Our target was a bacterial protein containing a carboxymuconolactone decarboxylase-like domain. The site was a helical surface mixing hydrophobic and charged side chains, and the binder was an antibody Fv. Every structure and binding effect I describe was computed, and would need experimental confirmation.

The target sequence was: MARIPLIEQRNQVEPGGEAAFDLIAESRGKVLGPFAALLHSPELAGRTAHLGAYIRFESGLSGEIRELAILTVARQMDCRYEWAMHVPLARKAGVREEAIIAIRAHRAPAGLTDDEAQIVGYVSQLLASHRVDEETYRALEARLGLRALVELTATAGYYGMIACTLNAFDVMPGPADERLPV

The starting antibody was: VH: EVQLVESGGGLVKPGGSLRLSCAASGFLFEYYSFNWVRQAPGKGLEWVSSIKVFDDTTYYPDSLKGRFTISRDSAKNSLYLQMNSLRADDTAVYYCARTFRIEKPEYVLAPKYWGQGTLVTVSS VL: QPVLTQPPSVSGAPGQRITISCTGSSSIIGAGNYVHWYQQLPGTAPKLLIYGNDERPSGVPDRFSGSKSGTSASLAITGLQAEDEADYYCQSRLGRNKLIFTFGTGTKVTVL

Predicted starting complex, target first:
Amino acid sequence: MARIPLIEQRNQVEPGGEAAFDLIAESRGKVLGPFAALLHSPELAGRTAHLGAYIRFESGLSGEIRELAILTVARQMDCRYEWAMHVPLARKAGVREEAIIAIRAHRAPAGLTDDEAQIVGYVSQLLASHRVDEETYRALEARLGLRALVELTATAGYYGMIACTLNAFDVMPGPADERLPV
Amino acid sequence: EVQLVESGGGLVKPGGSLRLSCAASGFLFEYYSFNWVRQAPGKGLEWVSSIKVFDDTTYYPDSLKGRFTISRDSAKNSLYLQMNSLRADDTAVYYCARTFRIEKPEYVLAPKYWGQGTLVTVSS
Amino acid sequence: QPVLTQPPSVSGAPGQRITISCTGSSSIIGAGNYVHWYQQLPGTAPKLLIYGNDERPSGVPDRFSGSKSGTSASLAITGLQAEDEADYYCQSRLGRNKLIFTFGTGTKVTVL
């Protein structure tokens, strides 16, 4: 299924990589997904997980904004695994179902509130055209402030890197998970 | 395996100073938060100080602010507690503790793993 | 100033069930803060026994269980054994917007 062996058990990591495995496993009980691939390079995996912990738990972004950004990255990168894992988290964070449907179907900004469209538009422009237009940039800077805008941008980049890992190594969601048509 | 080993305890006169150390091994030191907790003889557990992962923000109860300072040196995998202006009621076993991994904000400074403790006695 | 109140002692015969209460205010336990429990055997450091109200770390027997309701949390020990004779502490944070922690007053468990 995946192109590489997935490191999901502590005894599968190379000697000296056990502390990185333990760091990643502590909150989940299991190592799955992108980290099971990244743990072929334990120091890289640990540093990636630490950055991810900041983005998920220390950033000033609301959970709603963060999950909107992540779903947009998953859609733009056609990352089935990232989509499947984050749809339930987005619902829990208060993302409207209509927004999820719109992002999934490439209908944004149709079906989005103005606030949602700013986030989705920012991340879409950044990933697709690699520049953000003046109107979108100024609206989000005014709404979020500079620190949160930097954190939003970094969140898009971080999950872009995660999507690259998942896609390059063909890490797929389970058959019962949320689907993303590609 | 997570290991925390305190040292630097001993006998000190009132008004004196002492620096405790906590040597850590078996985990990636810089990625966690830490606590000091003390226990006076025959008494319960009392939180003393915390240092938070990422930016090293420090926390103290109001009663200890200004006298005690927590710090760490990630290059040495070591946590420290500087104690100044010591009083007889600072006599206790001092434990260092590592927190949970930062995966739920509610747990961020709660102790998960504990050292064996080091005894500080403040007496004339 | 003490915020989490526990009974000073609880006793039981081998094989019995005992409970230890941990009572706080609506601004602590009732504010949705998680409660953790620590066991301290005589002459040793505290050890995490229960976290997140009701989760057991690996290696803790299932005869230990935790619960929370309203402004109170409880640790239950079923099938009480001689080695359970220890001090037990609950722990929670002092407010939703502060990273300040407090321990309960402590409970000595005696096995008769």

Numbering ran sequentially along each chain. At the outset, heavy-chain Leu28, Tyr31 and Tyr32 gathered around target Leu23, while heavy-chain Phe54 lay against target His50, Ala53, Tyr54 and Glu58. Heavy-chain Arg98 and Lys112 formed salt bridges with target Glu26, as did heavy-chain Lys52 with target Glu58. Each candidate was compared with the best design so far, which I call the parent sequence.

## Heavy-chain Lys104 to Thr

We began with heavy-chain Lys104 to Thr, in CDR-H3, and what followed was a large predicted impairment of binding. The lysine had no steady target contact, yet with threonine the antibody could not be placed reliably. The contacts did not explain this, and lysine stayed.

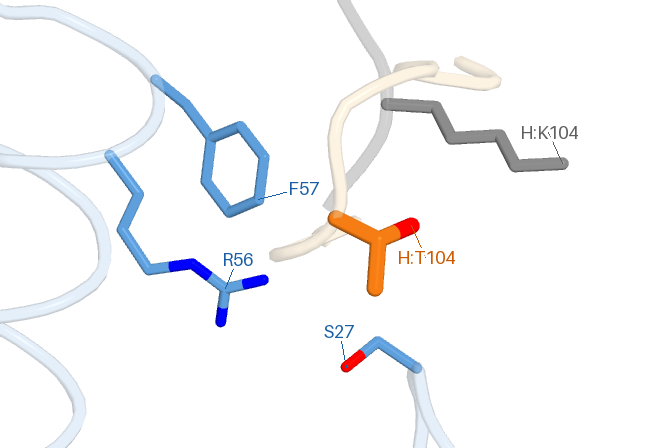
Heavy-chain Lys104 to Thr is laid onto the earlier pose, with the old side chain gray, the new one orange, and target Ser27, Arg56 and Phe57 blue. Each close-up shows one of several predicted models, with close polar atoms joined by dashes; the text follows the consensus of the predictions, so the two can differ.

## Heavy-chain Glu103 to Gln

Following the replacement of heavy-chain Glu103 with Gln, the complex showed far weaker predicted binding. This CDR-H3 glutamate had rested against target Ser27 and Phe57, whereas the candidate found no dependable orientation. Glutamine is similar in size but neutral, suggesting that the negative charge mattered.

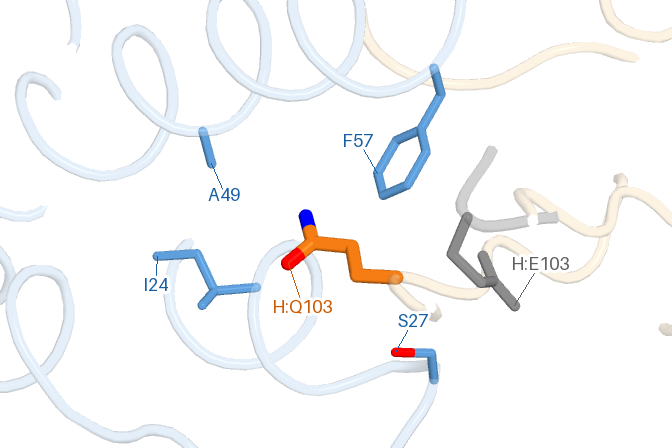
Heavy-chain Glu103 to Gln is shown with target Ile24, Ser27, Ala49 and Phe57.

## Heavy-chain Glu103 to Tyr

By the model's reckoning, heavy-chain Glu103 to Tyr made a much weaker binder than the parent sequence. An aromatic ring might seem a natural partner for target Phe57, but no convincing complex emerged. Both replacements here removed the acid, perhaps their shared problem, and glutamate was retained.

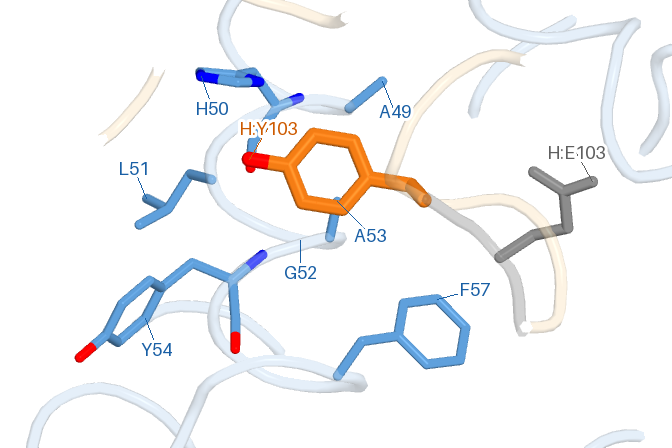
Heavy-chain Glu103 to Tyr is overlaid on the earlier pose near target His50, Ala53, Tyr54 and Phe57.

## Heavy-chain Phe100 to Ile

With heavy-chain Phe100 to Ile, predicted affinity went up. The CDR-H3 phenylalanine had only grazed target Glu26. Isoleucine packed against it, and heavy-chain Glu103 gained a hydrogen bond to target Ser27. The smaller, branched side chain may have let the loop settle more snugly on the helix. This candidate became the parent sequence.

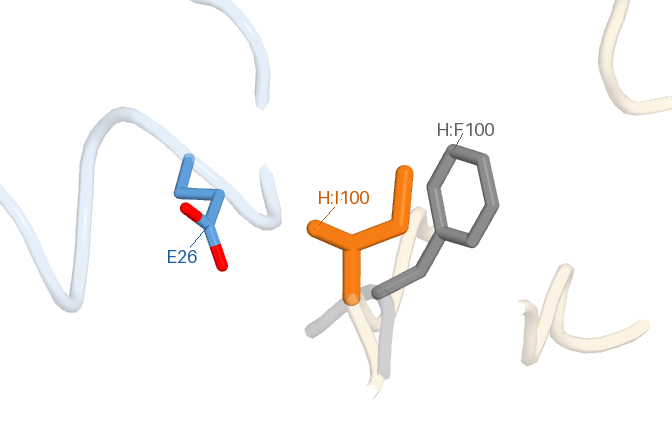
Heavy-chain Phe100 to Ile is shown beside target Glu26.

## Heavy-chain Arg101 to Asn

The next replacement, heavy-chain Arg101 to Asn, brought a severe loss in computed binding. In the parent sequence, this CDR-H3 arginine brushed target Glu26, Ser27, His50, Ala53 and Glu58. With asparagine, the antibody's placement became uncertain, possibly because the short side chain could not reach across that surface.

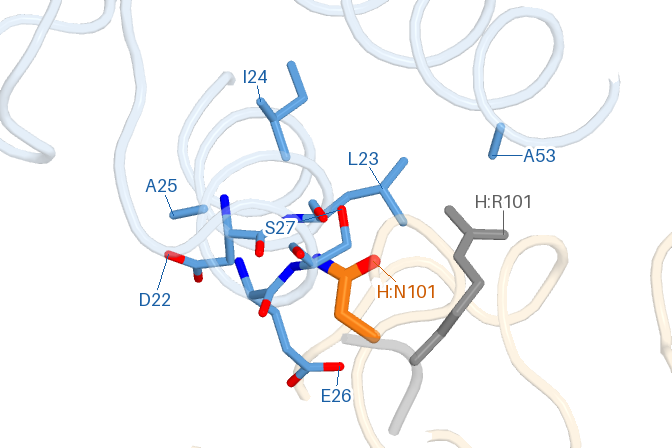
Heavy-chain Arg101 to Asn is laid onto the earlier pose near target Leu23, Glu26, Ser27 and Ala53.

## Heavy-chain Arg101 to Gln

After heavy-chain Arg101 to Gln, modelled binding was about unchanged. Glutamine kept light contact with target Glu26, Ser27 and Glu58, though not His50 or Ala53, and heavy-chain Glu103 lost its hydrogen bond to target Ser27. Glutamine is a methylene longer than asparagine, so reach seemed to matter more than positive charge. With nothing gained, arginine stayed.

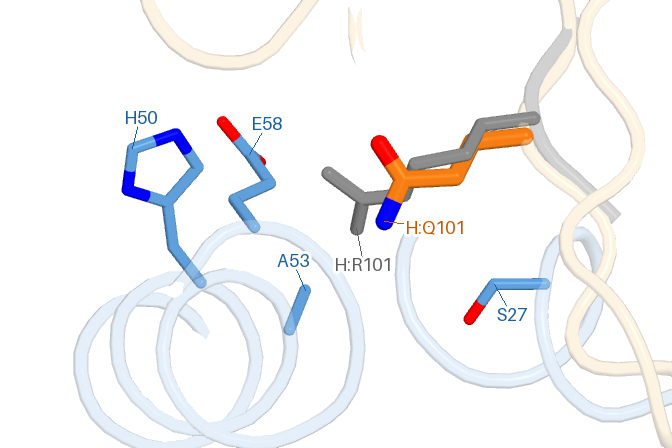
Heavy-chain Arg101 to Gln is shown among target Ser27, His50, Ala53 and Glu58.

## Heavy-chain Tyr107 to Lys

The heavy-chain Tyr107 to Lys candidate was predicted to bind far more weakly than the parent sequence. The CDR-H3 tyrosine had leaned on target Phe57 and Glu58, and lysine left no trustworthy arrangement. Despite the nearby acid, a flexible cation was apparently a poor substitute for a broad ring.

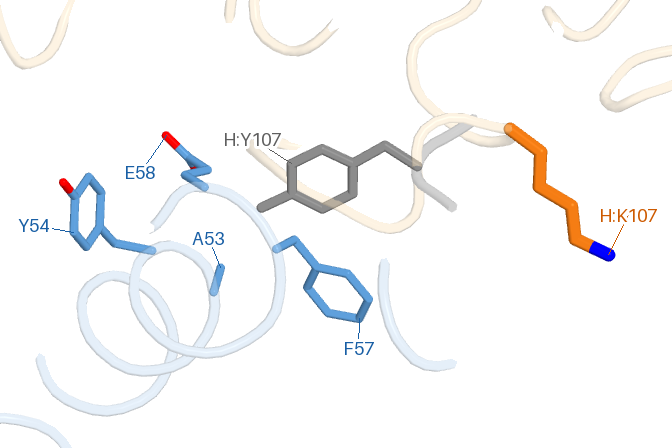
Heavy-chain Tyr107 to Lys is overlaid on the earlier pose near target Ala53, Tyr54, Phe57 and Glu58.

## Light-chain Asn97 to Tyr

For light-chain Asn97 to Tyr, in CDR-L3, computed affinity stayed about level. Asparagine had skimmed target Glu58, and tyrosine skimmed both that residue and target Phe57. Such glancing contact probably buried too little surface to help, and the replacement was not kept.

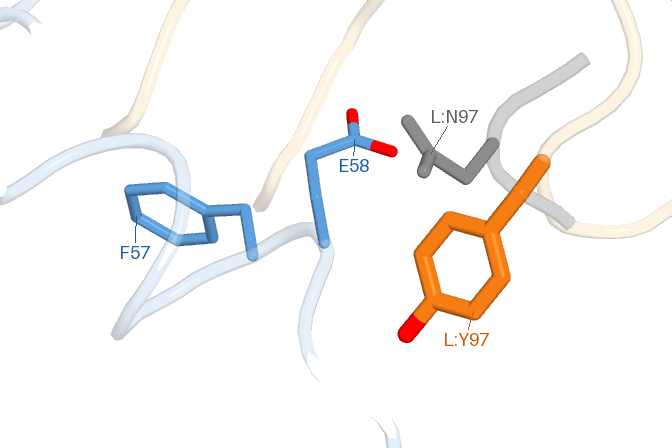
Light-chain Asn97 to Tyr is shown with target Phe57 and Glu58.

## Heavy-chain Ile100 to Arg

Changing heavy-chain Ile100 to Arg greatly impaired predicted binding. Arginine still lay against target Glu26, but no salt bridge appeared. The contacts alone did not explain the loss, though partly burying an unpaired charge can be costly. Isoleucine remained.

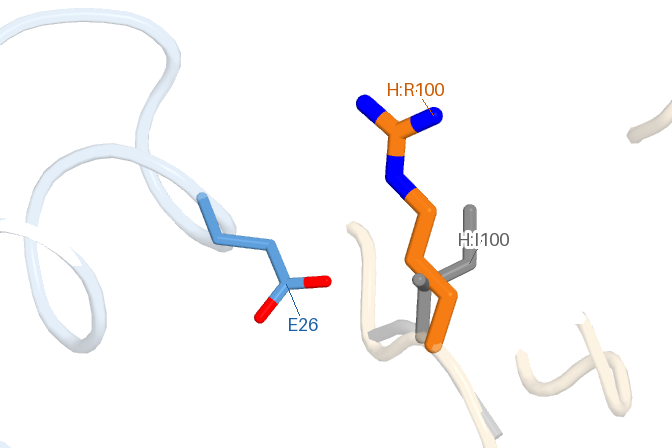
Heavy-chain Ile100 to Arg is shown beside target Glu26.

## Heavy-chain Glu30 to Arg

Following heavy-chain Glu30 to Arg, in CDR-H1, the complex showed essentially unchanged predicted binding. Glutamate had no lasting target contact, while arginine came near the like charge of target Arg47. Any repulsion seemed mild, perhaps screened by water, and the parent sequence stood.

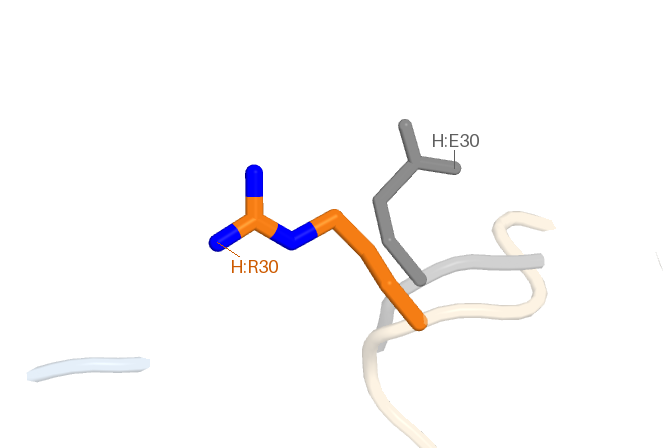
Heavy-chain Glu30 to Arg is shown with no target residue close enough to be drawn.

## Heavy-chain Arg101 to Ser

The model judged heavy-chain Arg101 to Ser a far weaker binder than the parent sequence. Arginine's light contacts across the site gave way to an unresolved binding orientation. Serine, like asparagine, is short, which supported the inference that this position needed length.

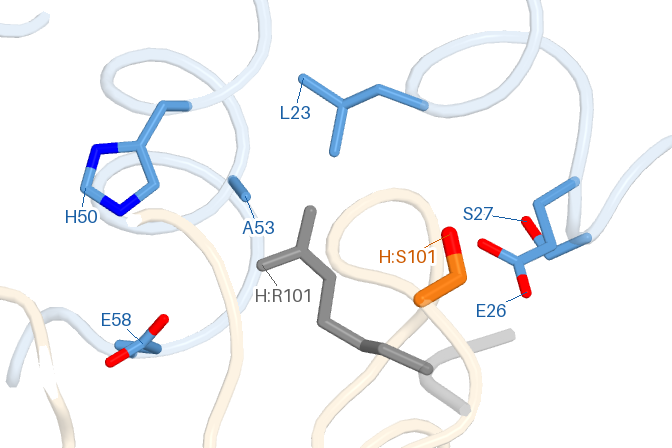
Heavy-chain Arg101 to Ser is shown with target Leu23, Glu26, Ser27, His50, Ala53 and Glu58.

## Heavy-chain Tyr107 to Arg

With heavy-chain Tyr107 to Arg, expected affinity went down. Arginine preserved the packing against target Phe57, hydrogen-bonded to its backbone, and formed a salt bridge with target Glu58. Those attractive contacts apparently did not repay the loss of the ring or the cost of stripping water from the charges. Tyrosine stayed.

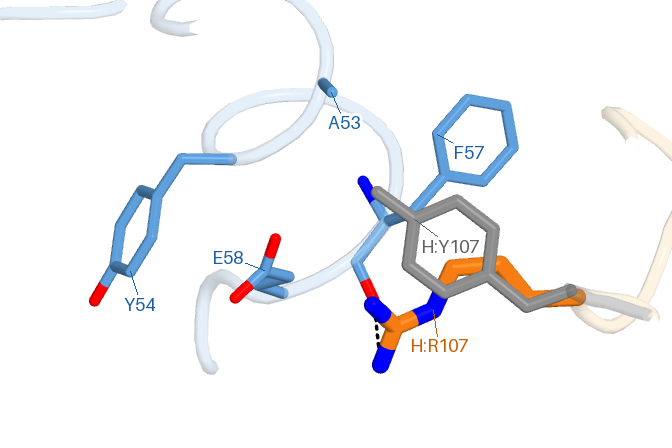
Heavy-chain Tyr107 to Arg is shown with target Ala53, Tyr54, Phe57 and Glu58.

## Heavy-chain Lys104 to Thr, alongside Ile100

Heavy-chain Lys104 to Thr came up again, and what followed was enhanced predicted binding. Lysine had made only faint contact with target Phe57, whereas threonine packed against target Arg28. Target Lys92 gained a hydrogen bond to the backbone of heavy-chain Pro105 and a salt bridge with heavy-chain Glu106. Heavy-chain Tyr113 also hydrogen-bonded to target Glu26, although the earlier hydrogen bond from heavy-chain Glu103 to target Ser27 was lost.

Removing a positive charge may have let the loop approach these basic target residues. The same replacement had fared very badly with heavy-chain Phe100 in place, so its predicted benefit depended on the isoleucine. This candidate became the parent sequence.

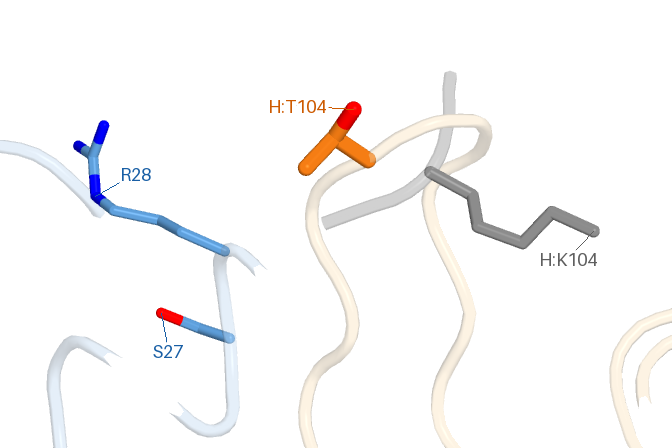
Heavy-chain Lys104 to Thr is shown with target Ser27 and Arg28.

## Heavy-chain Tyr107 to Leu

After heavy-chain Tyr107 to Leu, the complex showed weaker modelled binding. Leucine, like tyrosine, rested on target Phe57, and heavy-chain Arg101 gained a salt bridge with target Glu58. However, heavy-chain Tyr31 lost its packing with target Gly46, as did heavy-chain Phe54 with target Ala53 and Tyr54. The tyrosine may have helped seat the neighbouring loops, and it was retained.

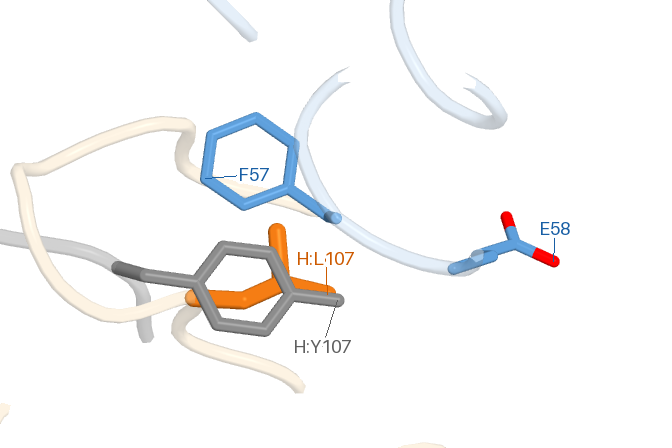
Heavy-chain Tyr107 to Leu is shown with target Phe57 and Glu58.

## Heavy-chain Tyr107 to Arg, alongside Thr104

By the model's reckoning, heavy-chain Tyr107 to Arg now gave a far weaker binder than the parent sequence. Tyrosine had lain against target Phe57, but arginine found no steady partner. Heavy-chain Tyr31 lost target Gly46, heavy-chain Phe54 lost target Ala53, and the salt bridge from heavy-chain Lys52 to target Glu58 disappeared. Again, removing the ring seemed to unsettle other loops.

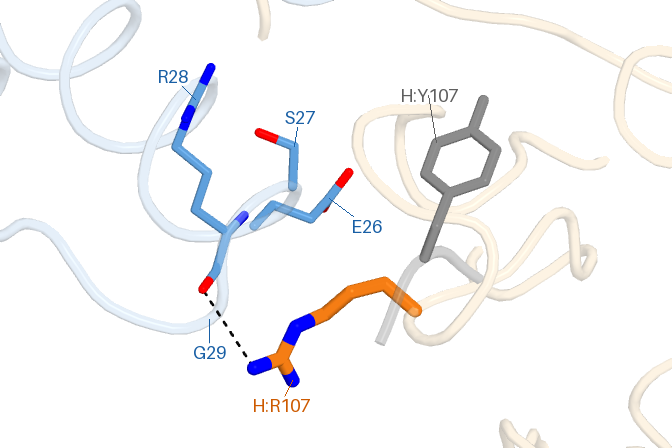
Heavy-chain Tyr107 to Arg is shown with the old binder laid onto the new pose, near target Glu26, Ser27, Arg28 and Gly29.

## The resulting antibody

The best design carried heavy-chain Phe100 to Ile and Lys104 to Thr. It had a confidently modelled interface and was predicted to bind far better than the start.

Its sequence was: VH: EVQLVESGGGLVKPGGSLRLSCAASGFLFEYYSFNWVRQAPGKGLEWVSSIKVFDDTTYYPDSLKGRFTISRDSAKNSLYLQMNSLRADDTAVYYCARTIRIETPEYVLAPKYWGQGTLVTVSS VL: QPVLTQPPSVSGAPGQRITISCTGSSSIIGAGNYVHWYQQLPGTAPKLLIYGNDERPSGVPDRFSGSKSGTSASLAITGLQAEDEADYYCQSRLGRNKLIFTFGTGTKVTVL

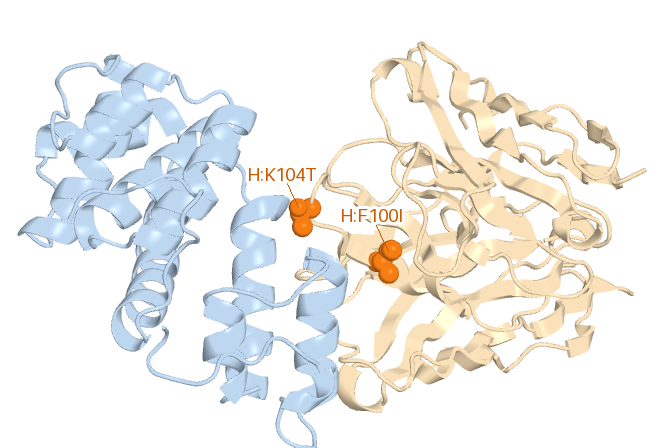
The whole final complex is shown with the target pale blue, the binder pale orange, and the side chains at heavy-chain Ile100 and Thr104 as orange spheres.

So what did this target want? The predictions favored an interface carried by the heavy chain, whose Leu28, Tyr31, Tyr32 and Phe54 supplied hydrophobic and aromatic packing around target Ala19, Leu23, His50 and Tyr54. Charges were complementary: heavy-chain Arg98 and Lys52 met target Glu26 and Glu58, heavy-chain Glu103 met target Arg28 and Arg56, and heavy-chain Glu106 met target Lys92.

Within heavy-chain CDR-H3, they favored a compact hydrophobe at 100, a long polar side chain at 101, an acid at 103, threonine at 104 once Ile100 was present, and tyrosine at 107. They argued against shortening 101 to asparagine or serine, neutralizing 103, giving up the ring at 107, or putting a positive charge at 100 or 107 merely because a target glutamate lay nearby.